Designing a minibinder for a Cytophagales DNA alkylation repair enzyme

A phenylalanine on a loop is the most distinctive residue of the site considered here, on a DNA alkylation repair enzyme from Cytophagales. The target sequence may represent just one domain of the enzyme.

Target: MDQLRSLGTEQTRNTYLRHGLGPNVFGVSYAHLGQLKKAFVGRGKDKDLAHQVALALWQSGNFEARTLATMIADPKQFSPAEAEAWVADVRNHALADTLAGLVAATPFAEQKAGEWTSQSAEFVQRTGYALLAKQAQQSALSDACLEAYISQIENHIPKAANRAKEGMNNALIAIGCRSETLRHMVEAAADRLGPVVIDHGDTACQTFVIRPYLEKVWARKASKI

Starting binder, 63 residues: MSEEYFLKKFEEEKKIFEEKGGDTSNIKPEHVKEVIKYIKNMKNAELVFKYFLKFLFLLYKKR

Folding the sequences together gives this model.
């Protein structure tokens, strides 16, 4: 049992390394991080302490510690200055996505989506588009705002760095799930762009193809009638 | 609190963990020192460090 558990932890660490999440990783599963989160977040928990622990965890530079930091930080206490400091340190797409989750719960989410999607630094831009995708899934942005983002993404994808480009692809899908009008705009943009090629490294991960993905989503929505 | 104070607390907790069968051979002291430098002037520095050590040793429990 202990040897198998040790191998499982090392296997998780090797998986993280293949996904480009290292070099500072320990191999702690997301399920274990979720269990640790419960010690800090929830009814009766000290939000000030949890936020201070989050700041300390982020300072360690460790991927799992930073992931936990984004899960236990208090969105009401998380400042724009802290968000700028953290996003500047992001060096992989997994951490970009979890940081976007934290920022999406803050009152400055819309402002940061606009700022970060406009930058050329790969993981700042990745975090911005992950944040945009979350806002599209929420009722936070108008359809007109999302239409403007479709045009922005179409113009940026050909020159985008690999993980920012993946973030843009994911954001287009999220926008296309909002309404049939936005769906058809996203599909038209995807047709003009052609295939979006993402390098997933030494993994089995595959890129979502926009039109087939949206067809499945909207077929499922239609069947609920 | 000083860096020396927190380093002493780390070594005390490390010894306790090792006496319970924990393997600390891969804990990198430089990570602990960087966290100490960051937290030492925080309002709740001792409690923050206690939770940091709890997280750190949990990571090595499953190695």

Every structure and every effect on binding below is computed, not measured. Each candidate makes one or more replacements in the binder and is compared with the running best, initially the starting design, which has no reliable placement on the target.

1. What happens with Val35 to Ile in helix 2 and Val48 to Ile in helix 3? Result: The pair is predicted to impair binding. Each side chain grows by one carbon, but neither design is placed with confidence, so contacts cannot explain the difference. The starting design remains the running best.

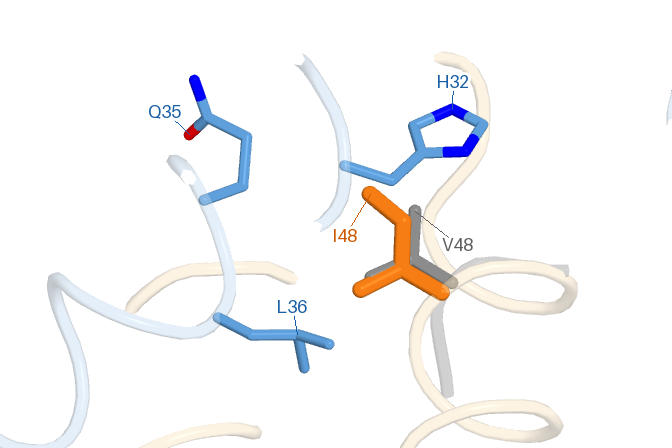
Val48 to Ile near target His32, Gln35 and Leu36, with the old binder laid onto the new pose, the old side chain gray, the new one orange and target residues blue. The close-ups each come from a single predicted structure, whose polar contacts are dashed; the text goes by what most predictions agree on, which may be fewer bonds.

2. What does Leu59 to Phe do at the end of helix 3? Result: It is predicted to improve binding and is carried forward. The binder now takes a definite position, with its Phe59 against target Phe26, Val28, Leu33, Leu36, Glu64 and Ala65. The broad ring probably fills this largely nonpolar pocket better than leucine does.

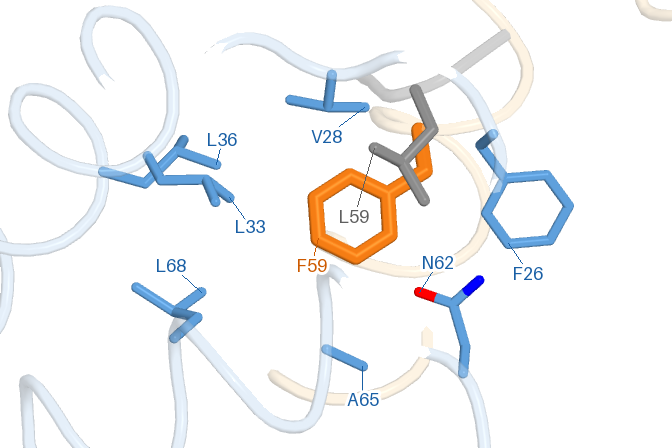
Leu59 to Phe among target Phe26, Val28, Leu33, Leu36 and Ala65.

3. How does Glu34 to Leu, in helix 2, fare? Result: This candidate is predicted to impair binding severely and is dropped. The glutamate has no consistent target contact, yet with leucine the binder's placement becomes uncertain. Lost contacts do not explain this, though the charged side chain may help the binder's own fold.

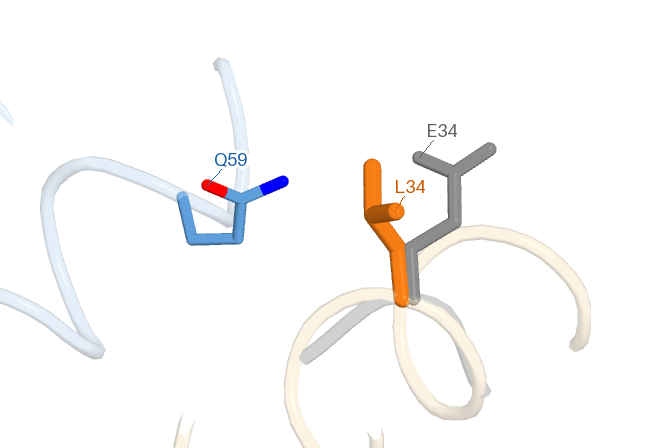
Glu34 to Leu, overlaid on the earlier pose near target Gln59.

4. What follows from His31 to Thr in helix 2? Result: Binding is predicted to improve, giving a new running best. Histidine makes no stable contact, whereas threonine rests against target Ser60, perhaps because a smaller side chain fits more closely. Elsewhere, binder Asn44 gains a hydrogen bond to target Gln52.

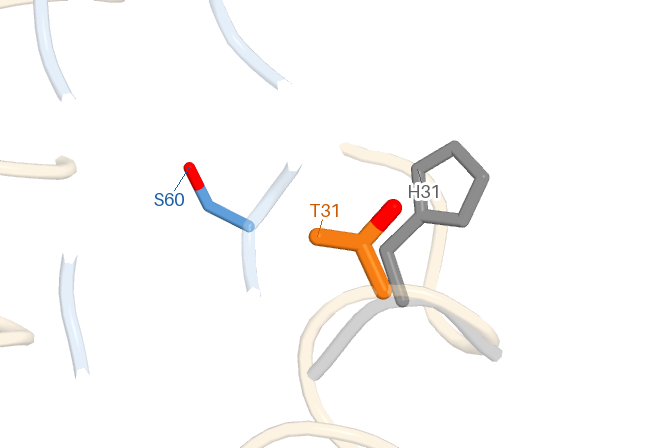
His31 to Thr beside target Ser60.

5. What is the effect of Tyr38 to Lys in helix 2? Result: The replacement is predicted to impair binding, so tyrosine stays. Tyrosine lies against target Leu55 and Gln59, while lysine retains only Gln59. Binder Val35 and Phe52 both pick up target Ala56, but this apparently does not make up for losing the ring's cover of the target leucine.

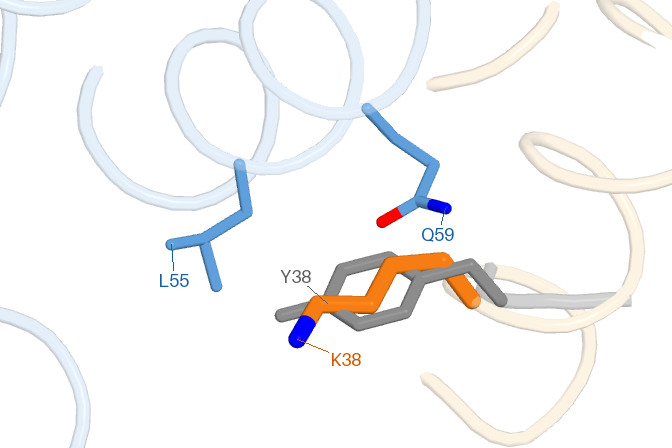
Tyr38 to Lys beside target Leu55 and Gln59.

6. What does Leu58 to Pro do in helix 3? Result: Proline is predicted to impair binding and is not kept. Leucine only grazes target Leu36, and proline has no consistent contact. The binder shifts: its Leu56 and Tyr60 reach target Phe26 and Arg5 respectively, but its Met42 loses target Gln52 and Leu55, and its Phe59 loses target Val28. Proline lacks the backbone NH used in helical hydrogen bonds, so it may distort the helix end.

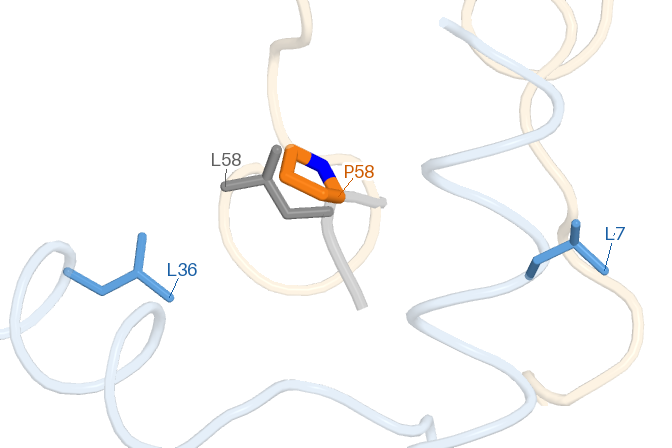
Leu58 to Pro near target Leu7 and Leu36.

7. How does Phe59 to Thr, in helix 3, compare? Result: It is predicted to impair binding, and phenylalanine remains. In the model of this running best, the ring contacts only target Val28, while threonine touches target Phe26 and Val28. The contacts therefore do not explain the outcome, although a small, polar side chain plausibly suits this nonpolar pocket less well.

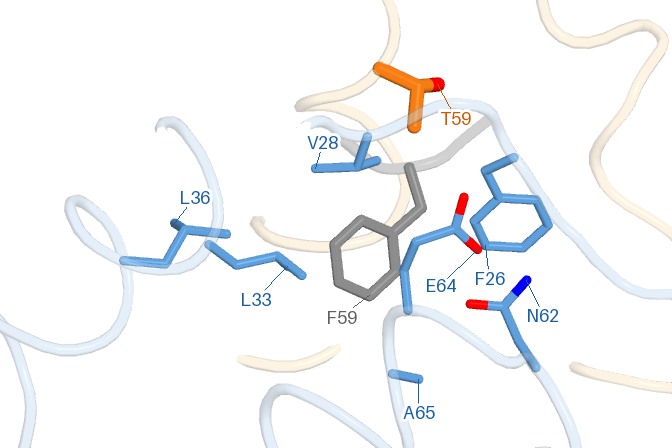
Phe59 to Thr among target Phe26, Val28, Leu33 and Leu36.

8. What happens with Tyr60 to Ala, in the loop after helix 3? Result: This candidate is predicted to improve binding greatly and becomes the running best. Tyrosine leans on target Phe26, whereas alanine uses its backbone to hydrogen bond with target Ser6. Binder Leu58 also gains a backbone-to-backbone hydrogen bond with target Leu7, and binder Phe52 reaches target Leu57. Removing the bulky ring seems to let the main chain settle along the target loop.

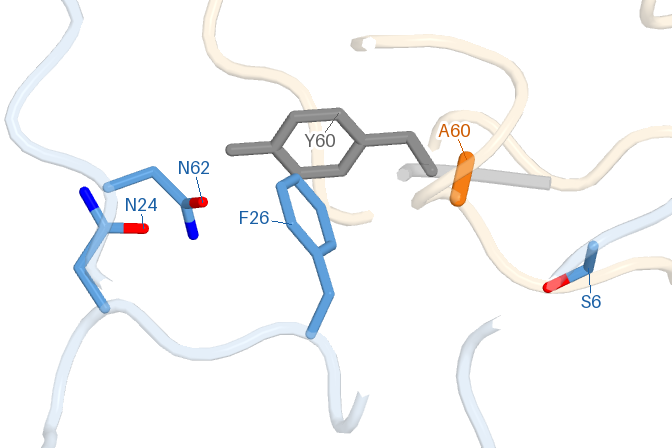
Tyr60 to Ala near target Ser6, Asn24, Phe26 and Asn62.

9. What does Ala60 to His do at the same position? Result: Histidine is predicted to impair binding, so alanine stays. The new ring touches target Phe26, but the hydrogen bond to target Ser6 disappears. Binder Asn26 also loses target Phe26, and binder Phe52 loses target Leu57. Both rings tried here lack alanine's backbone bond, suggesting that bulk gets in its way.

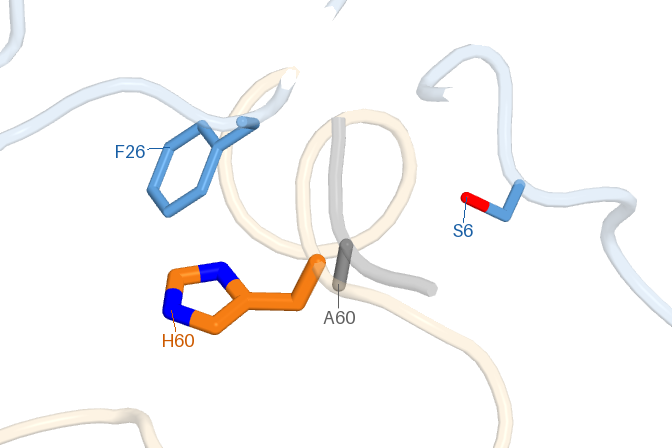
Ala60 to His near target Ser6 and Phe26.

10. What comes of Tyr51 to Leu with Phe57 to Asp, both in helix 3? Result: Together they are predicted to impair binding sharply, and neither is kept. Binder Tyr51 ordinarily covers target Phe40, Leu49 and Val53, while binder Phe57 has no regular partner. The candidate cannot be placed reliably. Lost aromatic packing or a helix weakened by aspartate could be responsible, but the two cannot be separated.

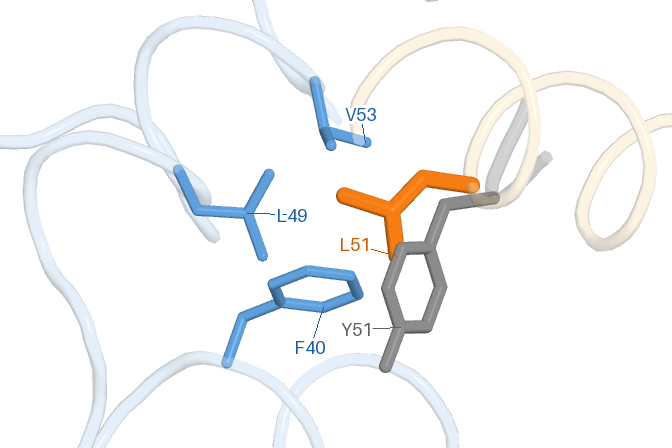
Tyr51 to Leu, overlaid on the earlier pose near target Phe40, Leu49 and Val53.

11. How do Val35 to Met in helix 2 and Val48 to Leu in helix 3 fare? Result: The combination is predicted to impair binding greatly, and both valines stay. Binder Val35 sits against target Gln59 and Ser60, and binder Val48 against target Gln52 and Val53. With the replacements, no dependable arrangement emerges. Longer side chains may crowd the interface, although either one could be the cause.

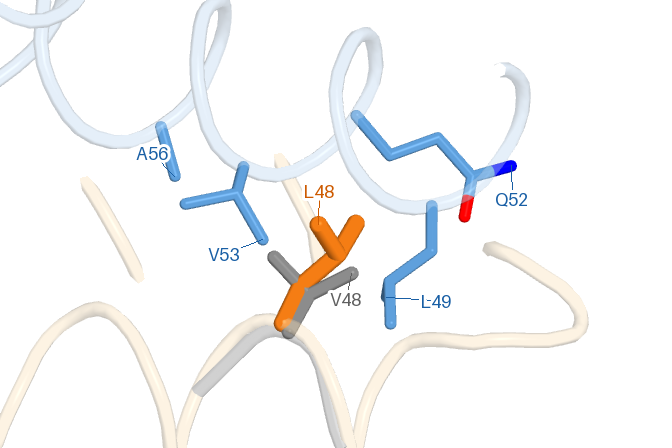
Val48 to Leu, overlaid on the earlier pose near target Leu49, Gln52, Val53 and Ala56.

12. What about Thr31 to Gln with Tyr38 to Asn, both in helix 2? Result: This pair is predicted to impair binding and is set aside. Glutamine keeps the contact with target Ser60, and asparagine adds a hydrogen bond to target Gln59 but loses target Leu55. Binder Ile27 and Val35 gain target Phe26 and Ala56 respectively. The lost leucine contact echoes candidate 5 and may outweigh the new bond, though glutamine could also contribute.

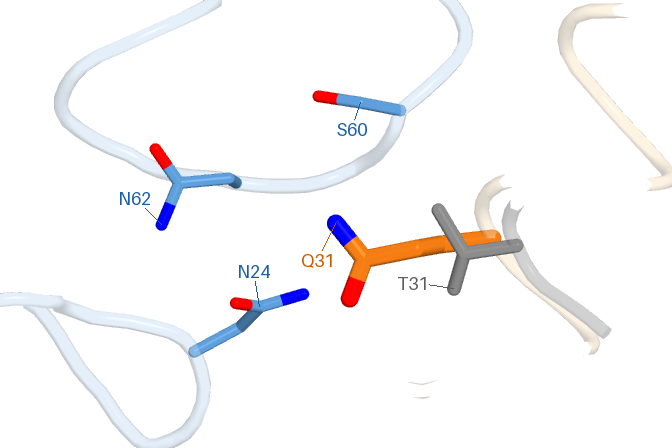
Thr31 to Gln near target Asn24, Ser60 and Asn62.

13. What is the effect of Lys54 to Phe in helix 3? Result: It is predicted to impair binding severely, so lysine is retained. Lysine has no lasting target contact, whereas phenylalanine meets target Leu4, and binder Leu58 gains packing against target Leu7 and Leu36. These added contacts leave the outcome unexplained.

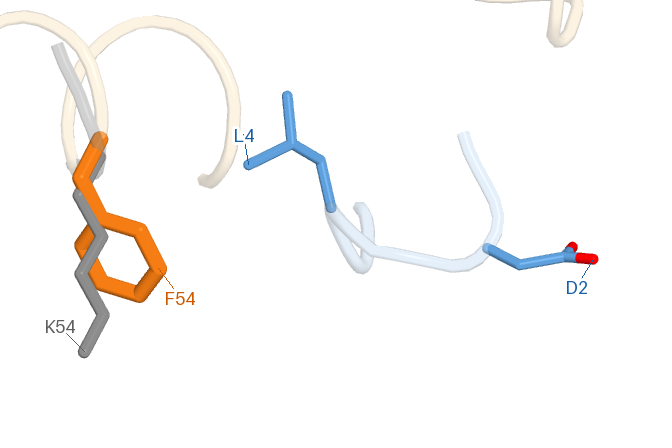
Lys54 to Phe near target Asp2 and Leu4.

14. What follows from Phe55 to Leu in helix 3 and Lys62 to Ser in the terminal loop? Result: Binding is predicted to improve, and both are carried forward. Leucine keeps the ring's contacts with target Leu36, Phe40, Leu57 and Leu68, giving up Val53. Lysine brushes target Ser6, and serine brushes target Leu4, Ser6 and Gly8. Binder Ile27, Phe52 and Leu58 gain packing against target Phe26, Ala56 and Leu7 respectively. Smaller side chains may allow closer seating, but neither replacement can be credited alone.

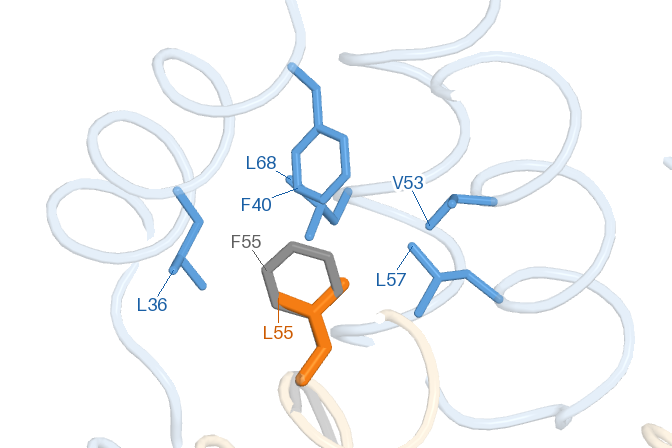
Phe55 to Leu among target Leu36, Phe40, Val53, Leu57 and Leu68.

15. What does Phe59 to Trp do in helix 3? Result: Tryptophan is predicted to impair binding greatly and is dropped. Phenylalanine here contacts target Phe26, Val28, Leu33, Leu36, Glu64 and Ala65, and its backbone hydrogen bonds to that of target Gly8. With tryptophan the binder has no reliable placement, suggesting that the double ring is too large for the pocket.

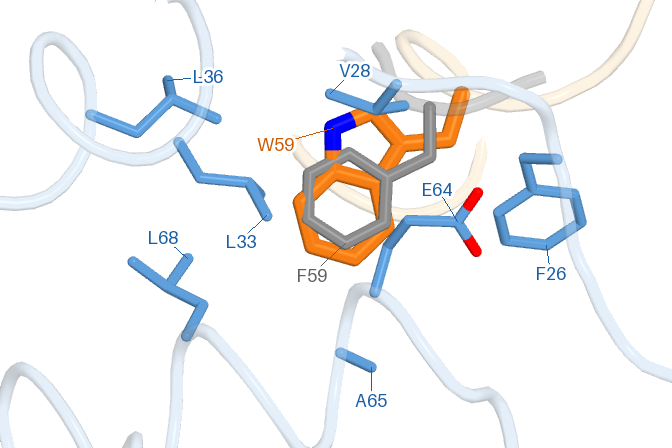
Phe59 to Trp among target Phe26, Val28, Leu33, Leu36 and Leu68.

16. How does Phe59 to Leu, restoring the starting residue, compare? Result: The reversal is predicted to impair binding, so phenylalanine stays. Leucine keeps target Phe26, Val28, Glu64 and Ala65 but loses Leu33, Leu36 and the Gly8 bond. Binder Leu58 loses its bond to target Leu7, and binder Phe17 and Ile27 part from target Leu4 and Phe26 respectively. A new hydrogen bond from binder Ser62 to the backbone of target Phe26 apparently does not compensate.

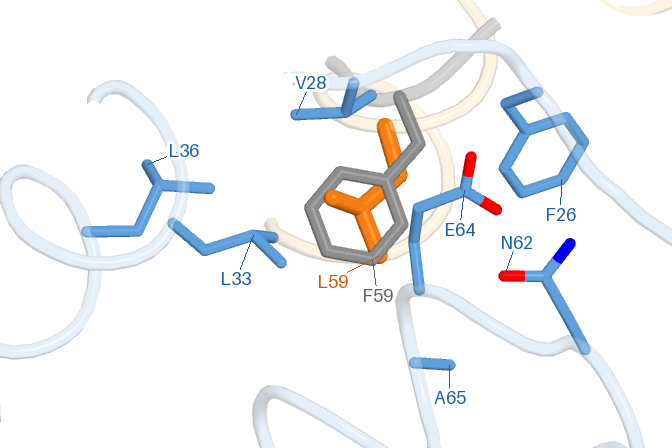
Phe59 to Leu among target Phe26, Val28, Leu33, Leu36, Glu64 and Ala65.

The best design overall is candidate 14, which carries His31 to Thr, Phe55 to Leu, Leu59 to Phe, Tyr60 to Ala and Lys62 to Ser. Together these are predicted to improve binding greatly over the start, with a confidently modelled interface.

Final binder: MSEEYFLKKFEEEKKIFEEKGGDTSNIKPETVKEVIKYIKNMKNAELVFKYFLKLLFLFAKSR

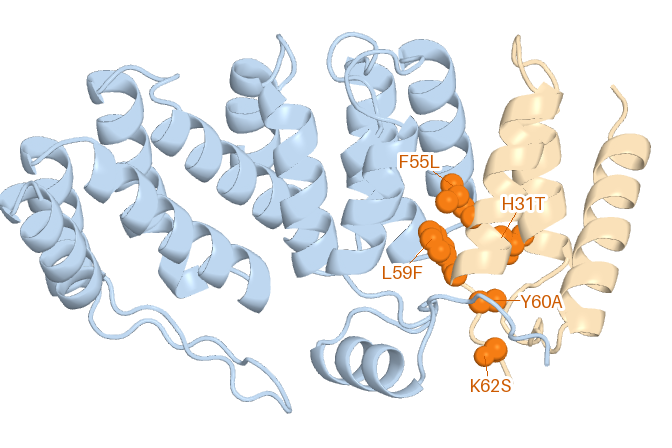
The final complex, with the target pale blue, the binder pale orange and side chains that differ from the start as orange spheres.

For this target, the predictions favor a nonpolar face on binder helix 3. Phenylalanine at 59 suits the pocket beside target Phe26 better than leucine, threonine or tryptophan, while binder Val48, Tyr51, Phe52 and Leu55 cover the neighboring target helices. A small residue at binder position 60 is favored, apparently letting the backbone from 58 to 61 hydrogen bond with target Ser6, Leu7 and Gly8. On binder helix 2, the preference is for compact Thr31 and Val35 near target Ser60, and an aromatic Tyr38 over target Leu55.

The predictions disfavor rings at binder position 60, proline at 58, enlarging the valines at 35 and 48 together, and the nonpolar replacements tried for binder Glu34 and Lys54, even though neither charged residue steadily touches the target.